Designing a minibinder against a bacterial antibiotic biosynthesis monooxygenase

The target is a bacterial antibiotic biosynthesis monooxygenase, or possibly one domain of it.

Target sequence: MIVRTWGGRVPLEHEAGFHQHLLATGVADCRRRSGCLEVQVWRRRDEDGWVRFLLISWWQDRGVVRQYAGGDAETAVLYPGDERFGLVPDTTVTHYELVSEQAGSLTPPSRAAAP

The binder is a helical protein of 94 residues.

Starting binder: SEEVLKEFDAFYKEIMKELWEIYKEVKDYEAPYNEFMGFFYKTMSAFVDVAEALANDPSLSEEQKQELLEKFKREIRRKLRKLKKKIKRLLAQQ

Predicted starting complex, target first:
């Protein structure tokens, strides 16, 4: 199981608009893949008037990640309309392999159902 | 099947390439941009719905999945042609 992490930041005035945009673009694109297990969006409001978003996607294996991201899997996937929100995307995307987990988990209400 | 999902992914990449070309034409104009983005969001949602059916619907035979994919391709291509005509008219009004 592979976790792919992408980050980017937008001006605070674009937080809500970019969140909706991200759901309709990056989240939707990941969800349509049969090898995508889960997608999460995390947010951090910084004191400098920026909001950093973290898109976390969970994949069965490296093969399905390559089908999604292409041959250069560490390059960010960008979408039409990103720039209208003042997006400053991270250029690198990081991948982590799951090597252990404990039984039992807390599932937040917003994540309890399939999207 | 793996074959249907591969064809679906190839179709997705084809449509995304066409949508990027249209986006480059409309990004600086309010009315064409809003029309395009509405279409884009609906199209992404439709891809998710069809992907779910192709990957996870146990009631569909492989033949039914292929038929669903072919109908979906025709529908998307038809709607994309209509979008292109509407975008052309809206750009002419700018």

The target's site includes a helical stretch with His21, Ala24, Thr25, Ala28, Asp29, Arg31 and Arg32, followed by Arg33 and Ser34. A loop from Leu78 to Gly81 leads into a second helical patch with Glu83 and Arg84. The binder faces this site with its first two helices.

Every structure and binding effect here is computed, and none has been measured. Each variant is made from the running best and compared with it. Residues belong to the binder unless marked as the target's.

Q: What happens when Phe8, in the first helix, is mutated to Leu?

A: The variant comes out ahead in the prediction and becomes the running best. Phe8 only grazes target Arg32, and Leu8 has no lasting contact with the target, so the contacts leave the gain unexplained.

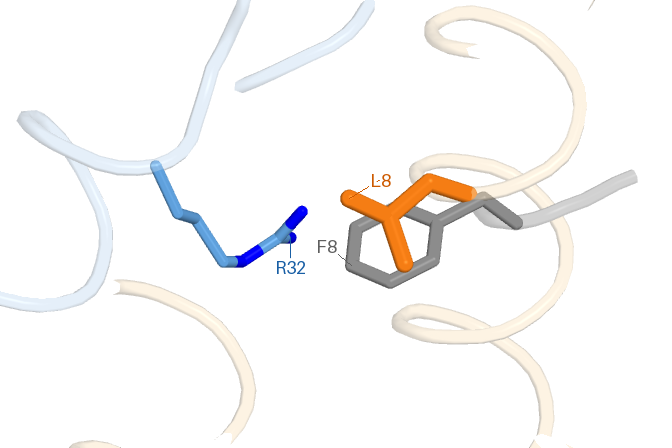
Phe8 to Leu beside target Arg32, with the old side chain gray, the new one orange and target residues blue. Only one of the repeated predictions is pictured each time, with dashes for its possible hydrogen bonds; a bond that most other predictions lack is treated as absent in the text.

Q: How does Val4 to Ile, near the start of that helix, fare?

A: It falls far behind in the prediction and is dropped. Val4 has no steady target contact, and the variant cannot be placed on the target with confidence. Why one extra carbon matters so much is unclear.

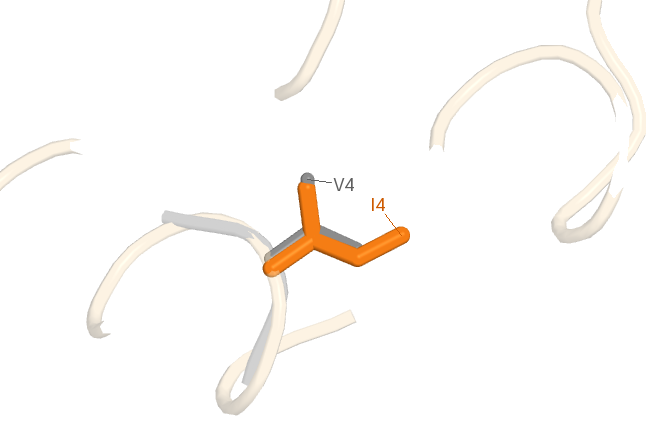
Val4 to Ile laid onto the earlier design's pose, with no target residue close enough to draw.

Q: What about Ile76 to Leu and Leu83 to Phe, both in the third helix?

A: The prediction puts this pair ahead, and both are kept. Neither position holds the target before or after, but Tyr41 gains packing against target Thr25. Altered packing within the binder may be responsible, though neither mutation can take the credit alone.

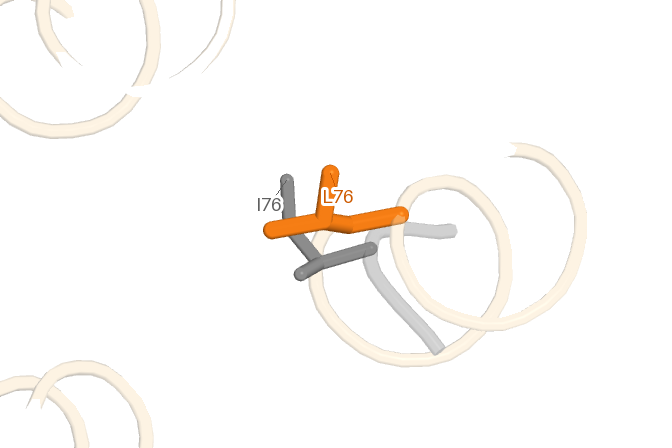
Ile76 to Leu, with no target residue in range.

Q: What follows from Gly38 to Ala with Asp49 to Thr, in the second helix?

A: The variant lands far behind in the prediction and is discarded. Neither original residue steadily touches the target, yet the model no longer settles on a reliable binding arrangement. The contacts offer no explanation.

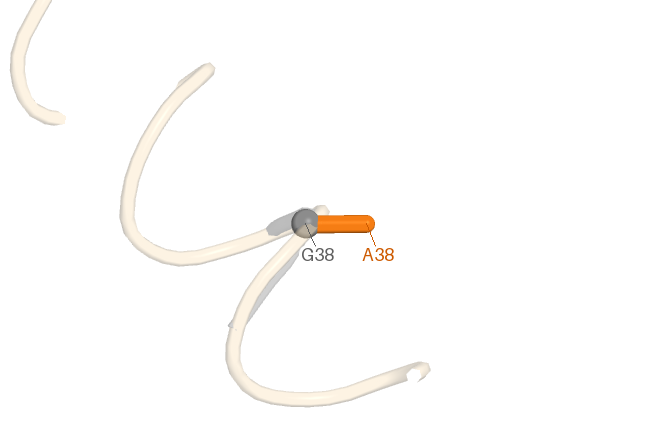
Gly38 to Ala laid onto the earlier design's pose, with no target residue nearby.

Q: How do Ser45 to Glu and Glu52 to Asp in the second helix combine with Glu70 to Asp in the third?

A: They come out about level in the prediction, and the running best stays. The shorter Asp52 loses the salt bridge from Glu52 to target Arg31, while positions 45 and 70 remain out of steady contact. That bridge seems dispensable, unless the other mutations offset its loss.

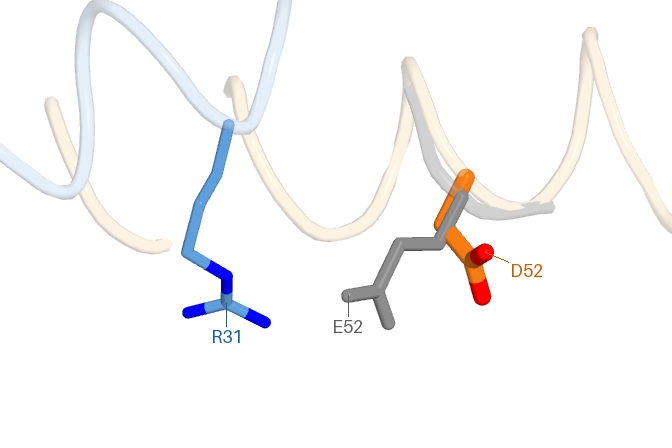
Glu52 to Asp beside target Arg31.

Q: What if Gly38 to Ala is paired with Ala51 to Gly, further along the second helix?

A: Predicted binding ends up far behind, and the pair is set aside. Ala51 rests against target Arg32, whereas Gly51 loses that contact and the binder shifts on the target. Position 38 has no steady contact either way. Losing a methyl group and loosening the helix at 51 could both contribute.

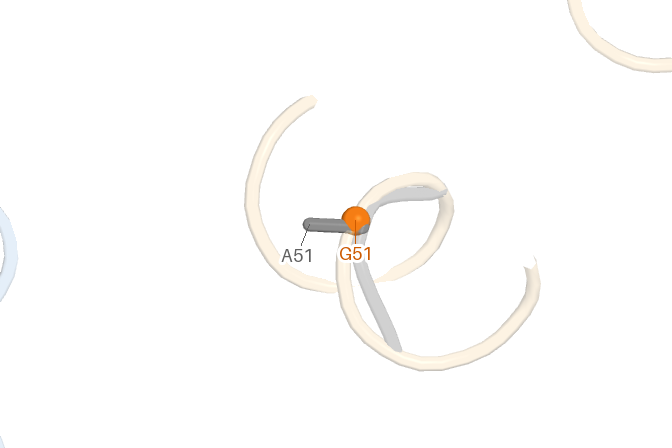
Ala51 to Gly, with the old binder laid onto the new pose and no target residue in range.

Q: What do Asn34 to Asp, Gly38 to Ala and Lys42 to Gly do together in the second helix?

A: This variant comes out ahead in the prediction, and all three mutations carry forward. None steadily touches the target, but Tyr29 gains a backbone hydrogen bond with target Arg84, and Phe47 now lies against target Arg32. The benefit appears indirect and belongs to the set. Ala38 is evidently acceptable in this company, so its earlier partners may account for those losses.

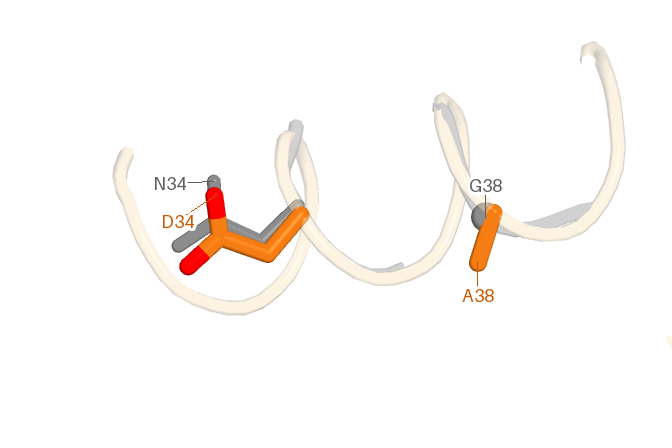
Asn34 to Asp and Gly38 to Ala, with no target residue close enough to draw.

Q: How does Ala31 to Glu with Ala51 to Ser, toward opposite ends of the second helix, compare?

A: The prediction is roughly a tie, so neither is adopted. Position 31 stays clear of the target. Ser51 keeps alanine's packing against target Arg32 and adds a hydrogen bond to that residue's backbone, with no evident net benefit.

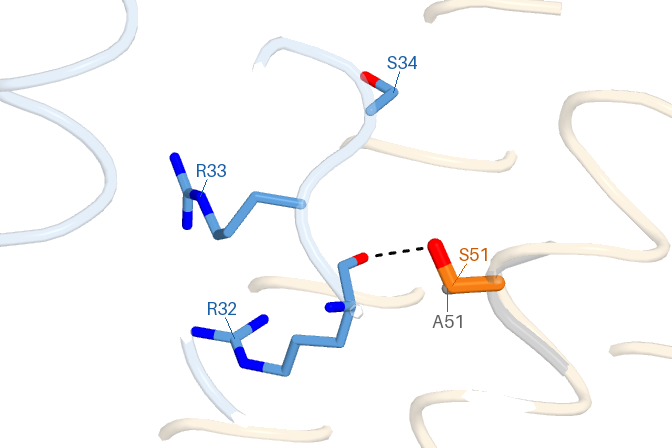
Ala51 to Ser near target Arg32, Arg33 and Ser34.

Q: What is the effect of Tyr12 to His in the first helix and Tyr33 to Glu in the second?

A: The variant comes out behind in the prediction and is dropped. Tyr12 hydrogen-bonds to target Asp29 and lies against both it and target Arg32, while His12 bonds and packs only with the arginine. Glu33 gives up tyrosine's contact with target Gly81.

Target Arg84 gains salt bridges from Glu33 and Asp34 and packing from Met37, but loses its bridge from Glu30 and its backbone hydrogen bonds with Lys27 and Tyr29. The new charge pairs seem to displace existing bonds instead of adding to them.

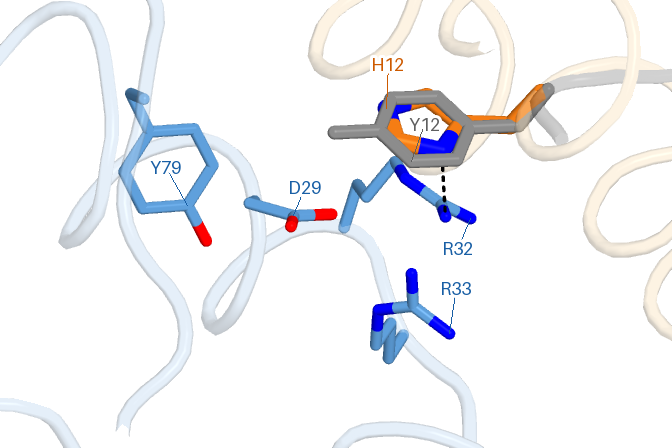
Tyr12 to His among target Asp29, Arg32, Arg33 and Tyr79.

Q: And Tyr12 to His with Phe36 to Leu, in the second helix?

A: The prediction places it behind, leaving the running best unchanged. His12 again gives up target Asp29, and Leu36 loses the contact Phe36 makes with target Pro80. Met44 also leaves target Ala28, and Val48 leaves target Arg31. Aromatic rings stack well on proline, so either mutation could be costly.

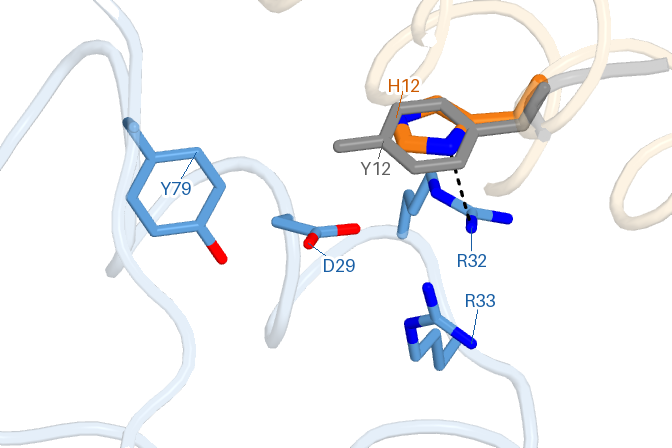
Tyr12 to His with target Asp29, Arg32, Arg33 and Tyr79 around it.

Q: What does Tyr41 to Phe, in the middle of the second helix, do alone?

A: It comes out behind in the prediction and is not kept. The ring still meets target His21 and Ala24, but the hydrogen bond to target His21 and the packing against target Thr25 are gone. Since only a hydroxyl is removed, that group probably helps anchor the ring.

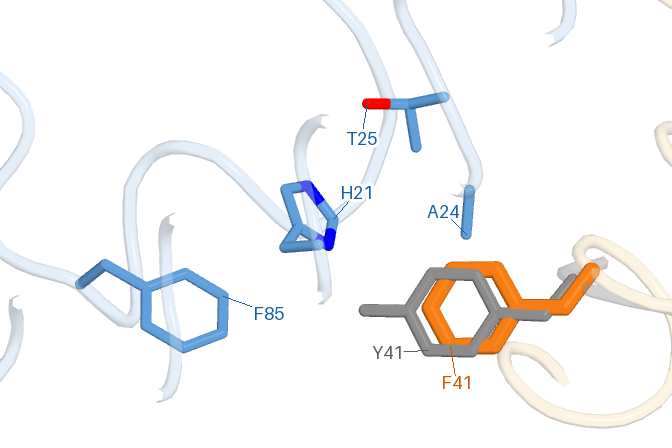
Tyr41 to Phe near target His21, Ala24, Thr25 and Phe85.

Q: What comes of Tyr23 to Asp in the first helix, with Met44 to Lys and Val48 to Met in the second?

A: The trio falls far behind in the prediction and is discarded. Asp23 still touches target Pro80 but loses tyrosine's packing and hydrogen bonds with target Gly81 and Glu83. Lys44 forms a salt bridge with target Asp29 while giving up target Ala28, and Met48 extends its reach to target Arg32. Tyr29 and Glu30 both let go of target Arg84. The gains apparently cannot replace the hold around the target's loop.

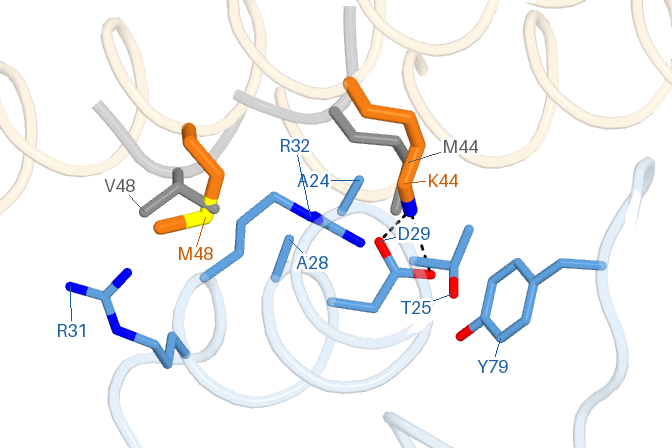
Met44 to Lys and Val48 to Met near target Thr25, Ala28, Asp29, Arg31 and Arg32.

Q: How does Ala51 to Ser fare by itself?

A: It draws about level in the prediction and is not adopted. Serine again packs against target Arg32 and bonds to its backbone. The bond may merely repay the cost of taking a hydroxyl out of water.

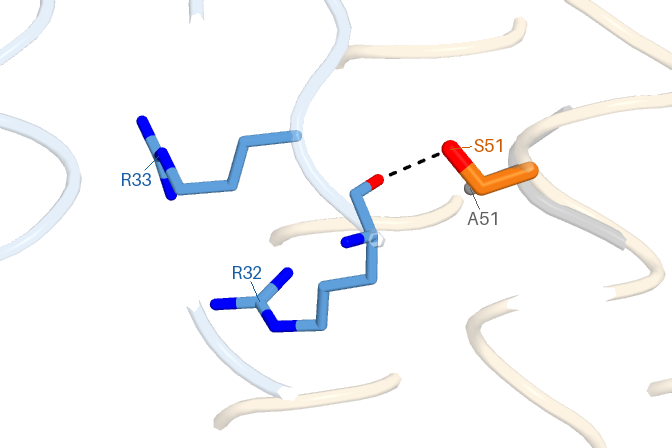
Ala51 to Ser beside target Arg32 and Arg33.

Q: What about Asp9 to Asn in the first helix, with Phe47 to Glu and Val48 to Asp in the second?

A: In the prediction this variant finishes behind, and it is dropped. Asp9's salt bridges with target Arg32 and Arg33 shrink to a hydrogen bond with the former. Glu47 only brushes target Arg32, where phenylalanine lay against it. Asp48 bridges to target Arg31 but loses valine's packing on that residue and on target Ala28. Arginine offers a greasy stem as well as a charge, and covering it may matter here.

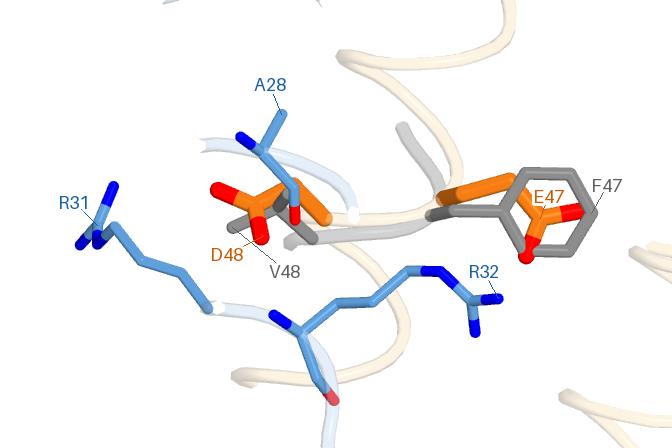
Val48 to Asp and Phe47 to Glu near target Ala28, Arg31 and Arg32.

Q: How do Lys13 to Met in the first helix and Tyr41 to Ile and Met44 to Phe in the second turn out?

A: They come out far behind in the prediction, and none is kept. Met13 removes a positive charge near target Arg33, and Phe44 adds contact with target Tyr79. However, Ile41 retains only target Ala24, losing target His21 and Thr25. Tyr12, Phe47 and Val48 also lose packing, perhaps because the rigid Phe44 props the helices apart.

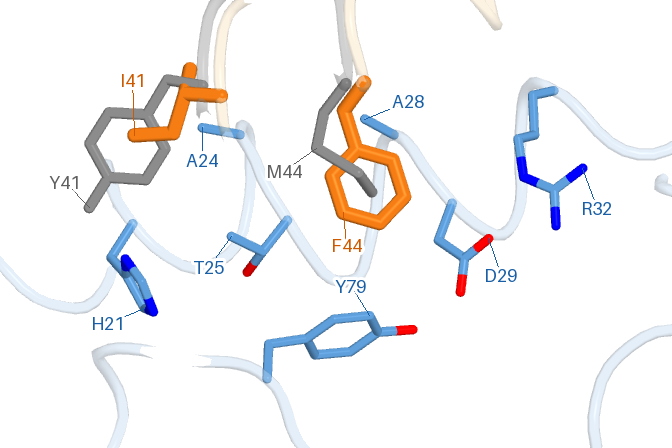
Met44 to Phe and Tyr41 to Ile near target His21, Ala24, Thr25, Ala28, Asp29 and Tyr79.

Q: What happens with Leu5 to Asn in the first helix, plus Met37 to Ala and Val48 to Asp in the second?

A: The prediction leaves this variant behind, so the running best stands. Position 5 skims target Ser34 either way. Ala37 loses methionine's contact with target Pro80 and Gly81, and Asp48 only grazes the surface valine covered. Lys27 gains a salt bridge with target Glu83, and Met16 and Trp20 gain loop contacts, but these seem not to repay the lost packing.

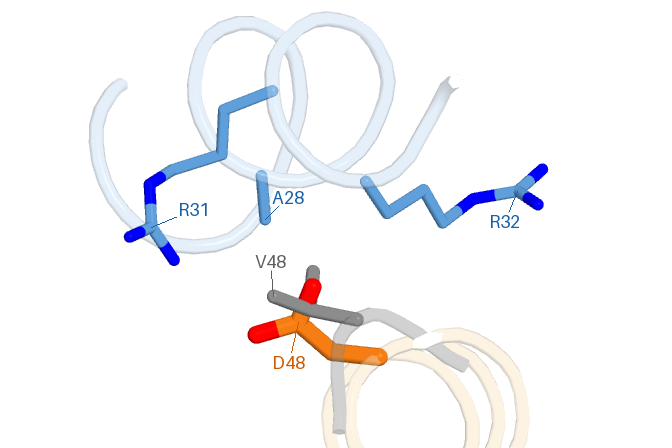
Val48 to Asp near target Ala28, Arg31 and Arg32.

Q: What about Leu5 to Ile, with Lys27 to Pro and Glu30 to Tyr on either side of the binder's first turn?

A: Far behind is where the prediction puts them, and they are discarded. Ile5 sits more closely against target Ser34, but Lys27's backbone hydrogen bond and Glu30's salt bridge with target Arg84 vanish, as does Tyr29's backbone bond. Proline may distort the turn, and tyrosine lacks the charge to pair with arginine.

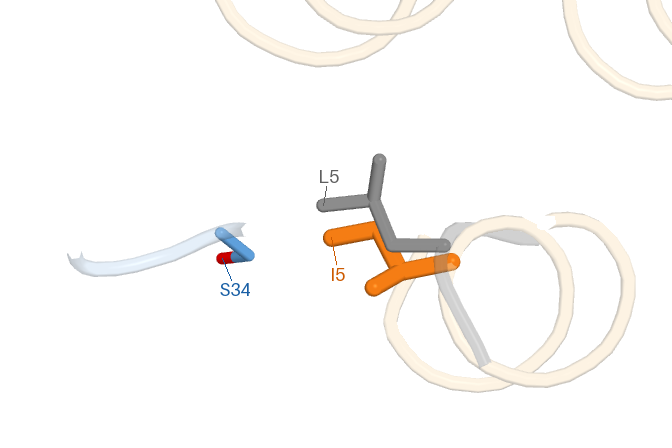
Leu5 to Ile beside target Ser34.

Q: What if Tyr12 and Val48, on neighboring helices, both become Lys?

A: The variant drops far behind in the prediction and is set aside. Lys12 forms a salt bridge with target Asp29 but brings its positive charge close to target Arg32. Lys48 lies against target Ala28, Arg31 and Arg32, while Met44 and Phe47 lose packing. Repulsion from the arginines is a plausible cause.

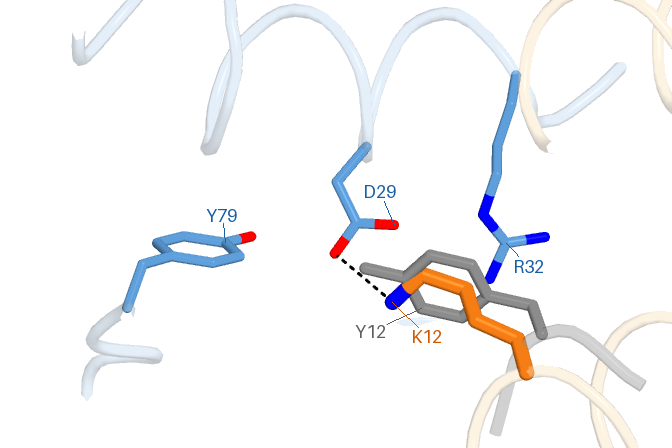
Tyr12 to Lys near target Asp29, Arg32 and Tyr79.

Q: How does Tyr12 to Asp fare with Tyr29 to Glu, in the loop between the first two helices?

A: This pair comes out far behind in the prediction and is not kept. Asp12 bridges to target Arg32 but abandons target Asp29, and Asp9 loses its own bridge to that arginine. Glu29 keeps the backbone bond with target Arg84, yet Glu30's bridge disappears. The added acids may compete with those already in place.

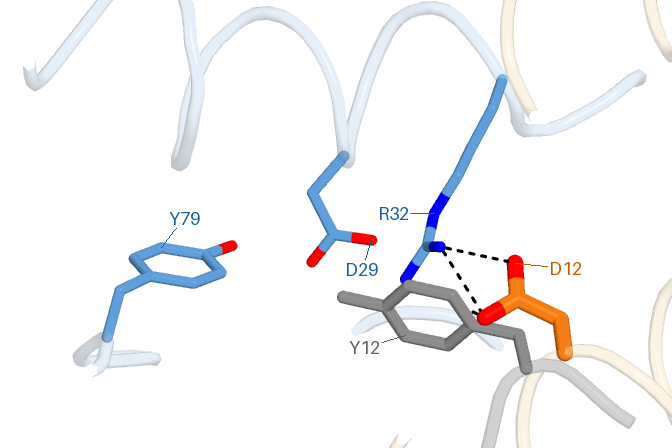
Tyr12 to Asp near target Asp29, Arg32 and Tyr79.

The best design overall carries Phe8 to Leu, Asn34 to Asp, Gly38 to Ala, Lys42 to Gly, Ile76 to Leu and Leu83 to Phe. It comes out far ahead of the start in the prediction, with a confidently modelled interface. None of these residues steadily touches the target, so they probably work through the binder's shape.

Final binder: SEEVLKELDAFYKEIMKELWEIYKEVKDYEAPYDEFMAFFYGTMSAFVDVAEALANDPSLSEEQKQELLEKFKRELRRKLRKFKKKIKRLLAQQ

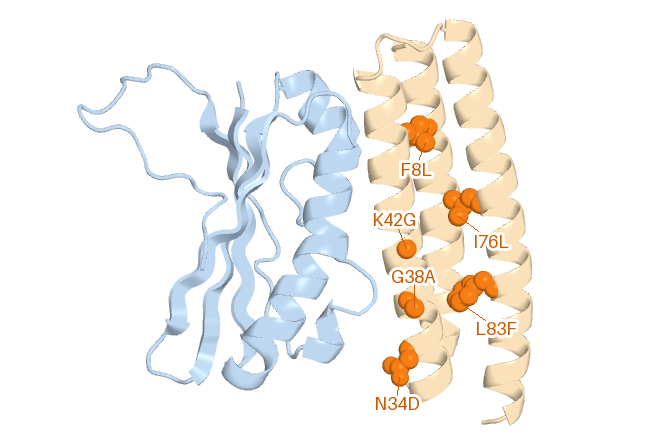
The final complex, with the target pale blue, the binder pale orange and side chains that differ from the start as orange spheres.

The predictions favor a largely aromatic and nonpolar face with well-placed polar anchors. Trp20, Tyr23, Tyr33, Phe36, Met37 and Phe40 cover the target's loop from Tyr79 to Gly81, while Met44, Phe47 and Val48 cover the target's helix around Ala28, Arg31 and Arg32. Position 51 suits a small side chain, either Ala or Ser.

The clearest single preference is for tyrosine at 41, bonding to target His21. Evidence from combined mutations also favors tyrosine at 12 for target Asp29 and at 23 for target Glu83, an acid at 9 for target Arg32 and Arg33, and an acid at 30 with an intact neighboring turn for target Arg84.

The predictions argue against trading packed side chains for charged ones just to gain a salt bridge, placing lysines beside the target's arginines, and introducing Ile at 4. With less certainty, they also disfavor proline at 27 and glycine at 51.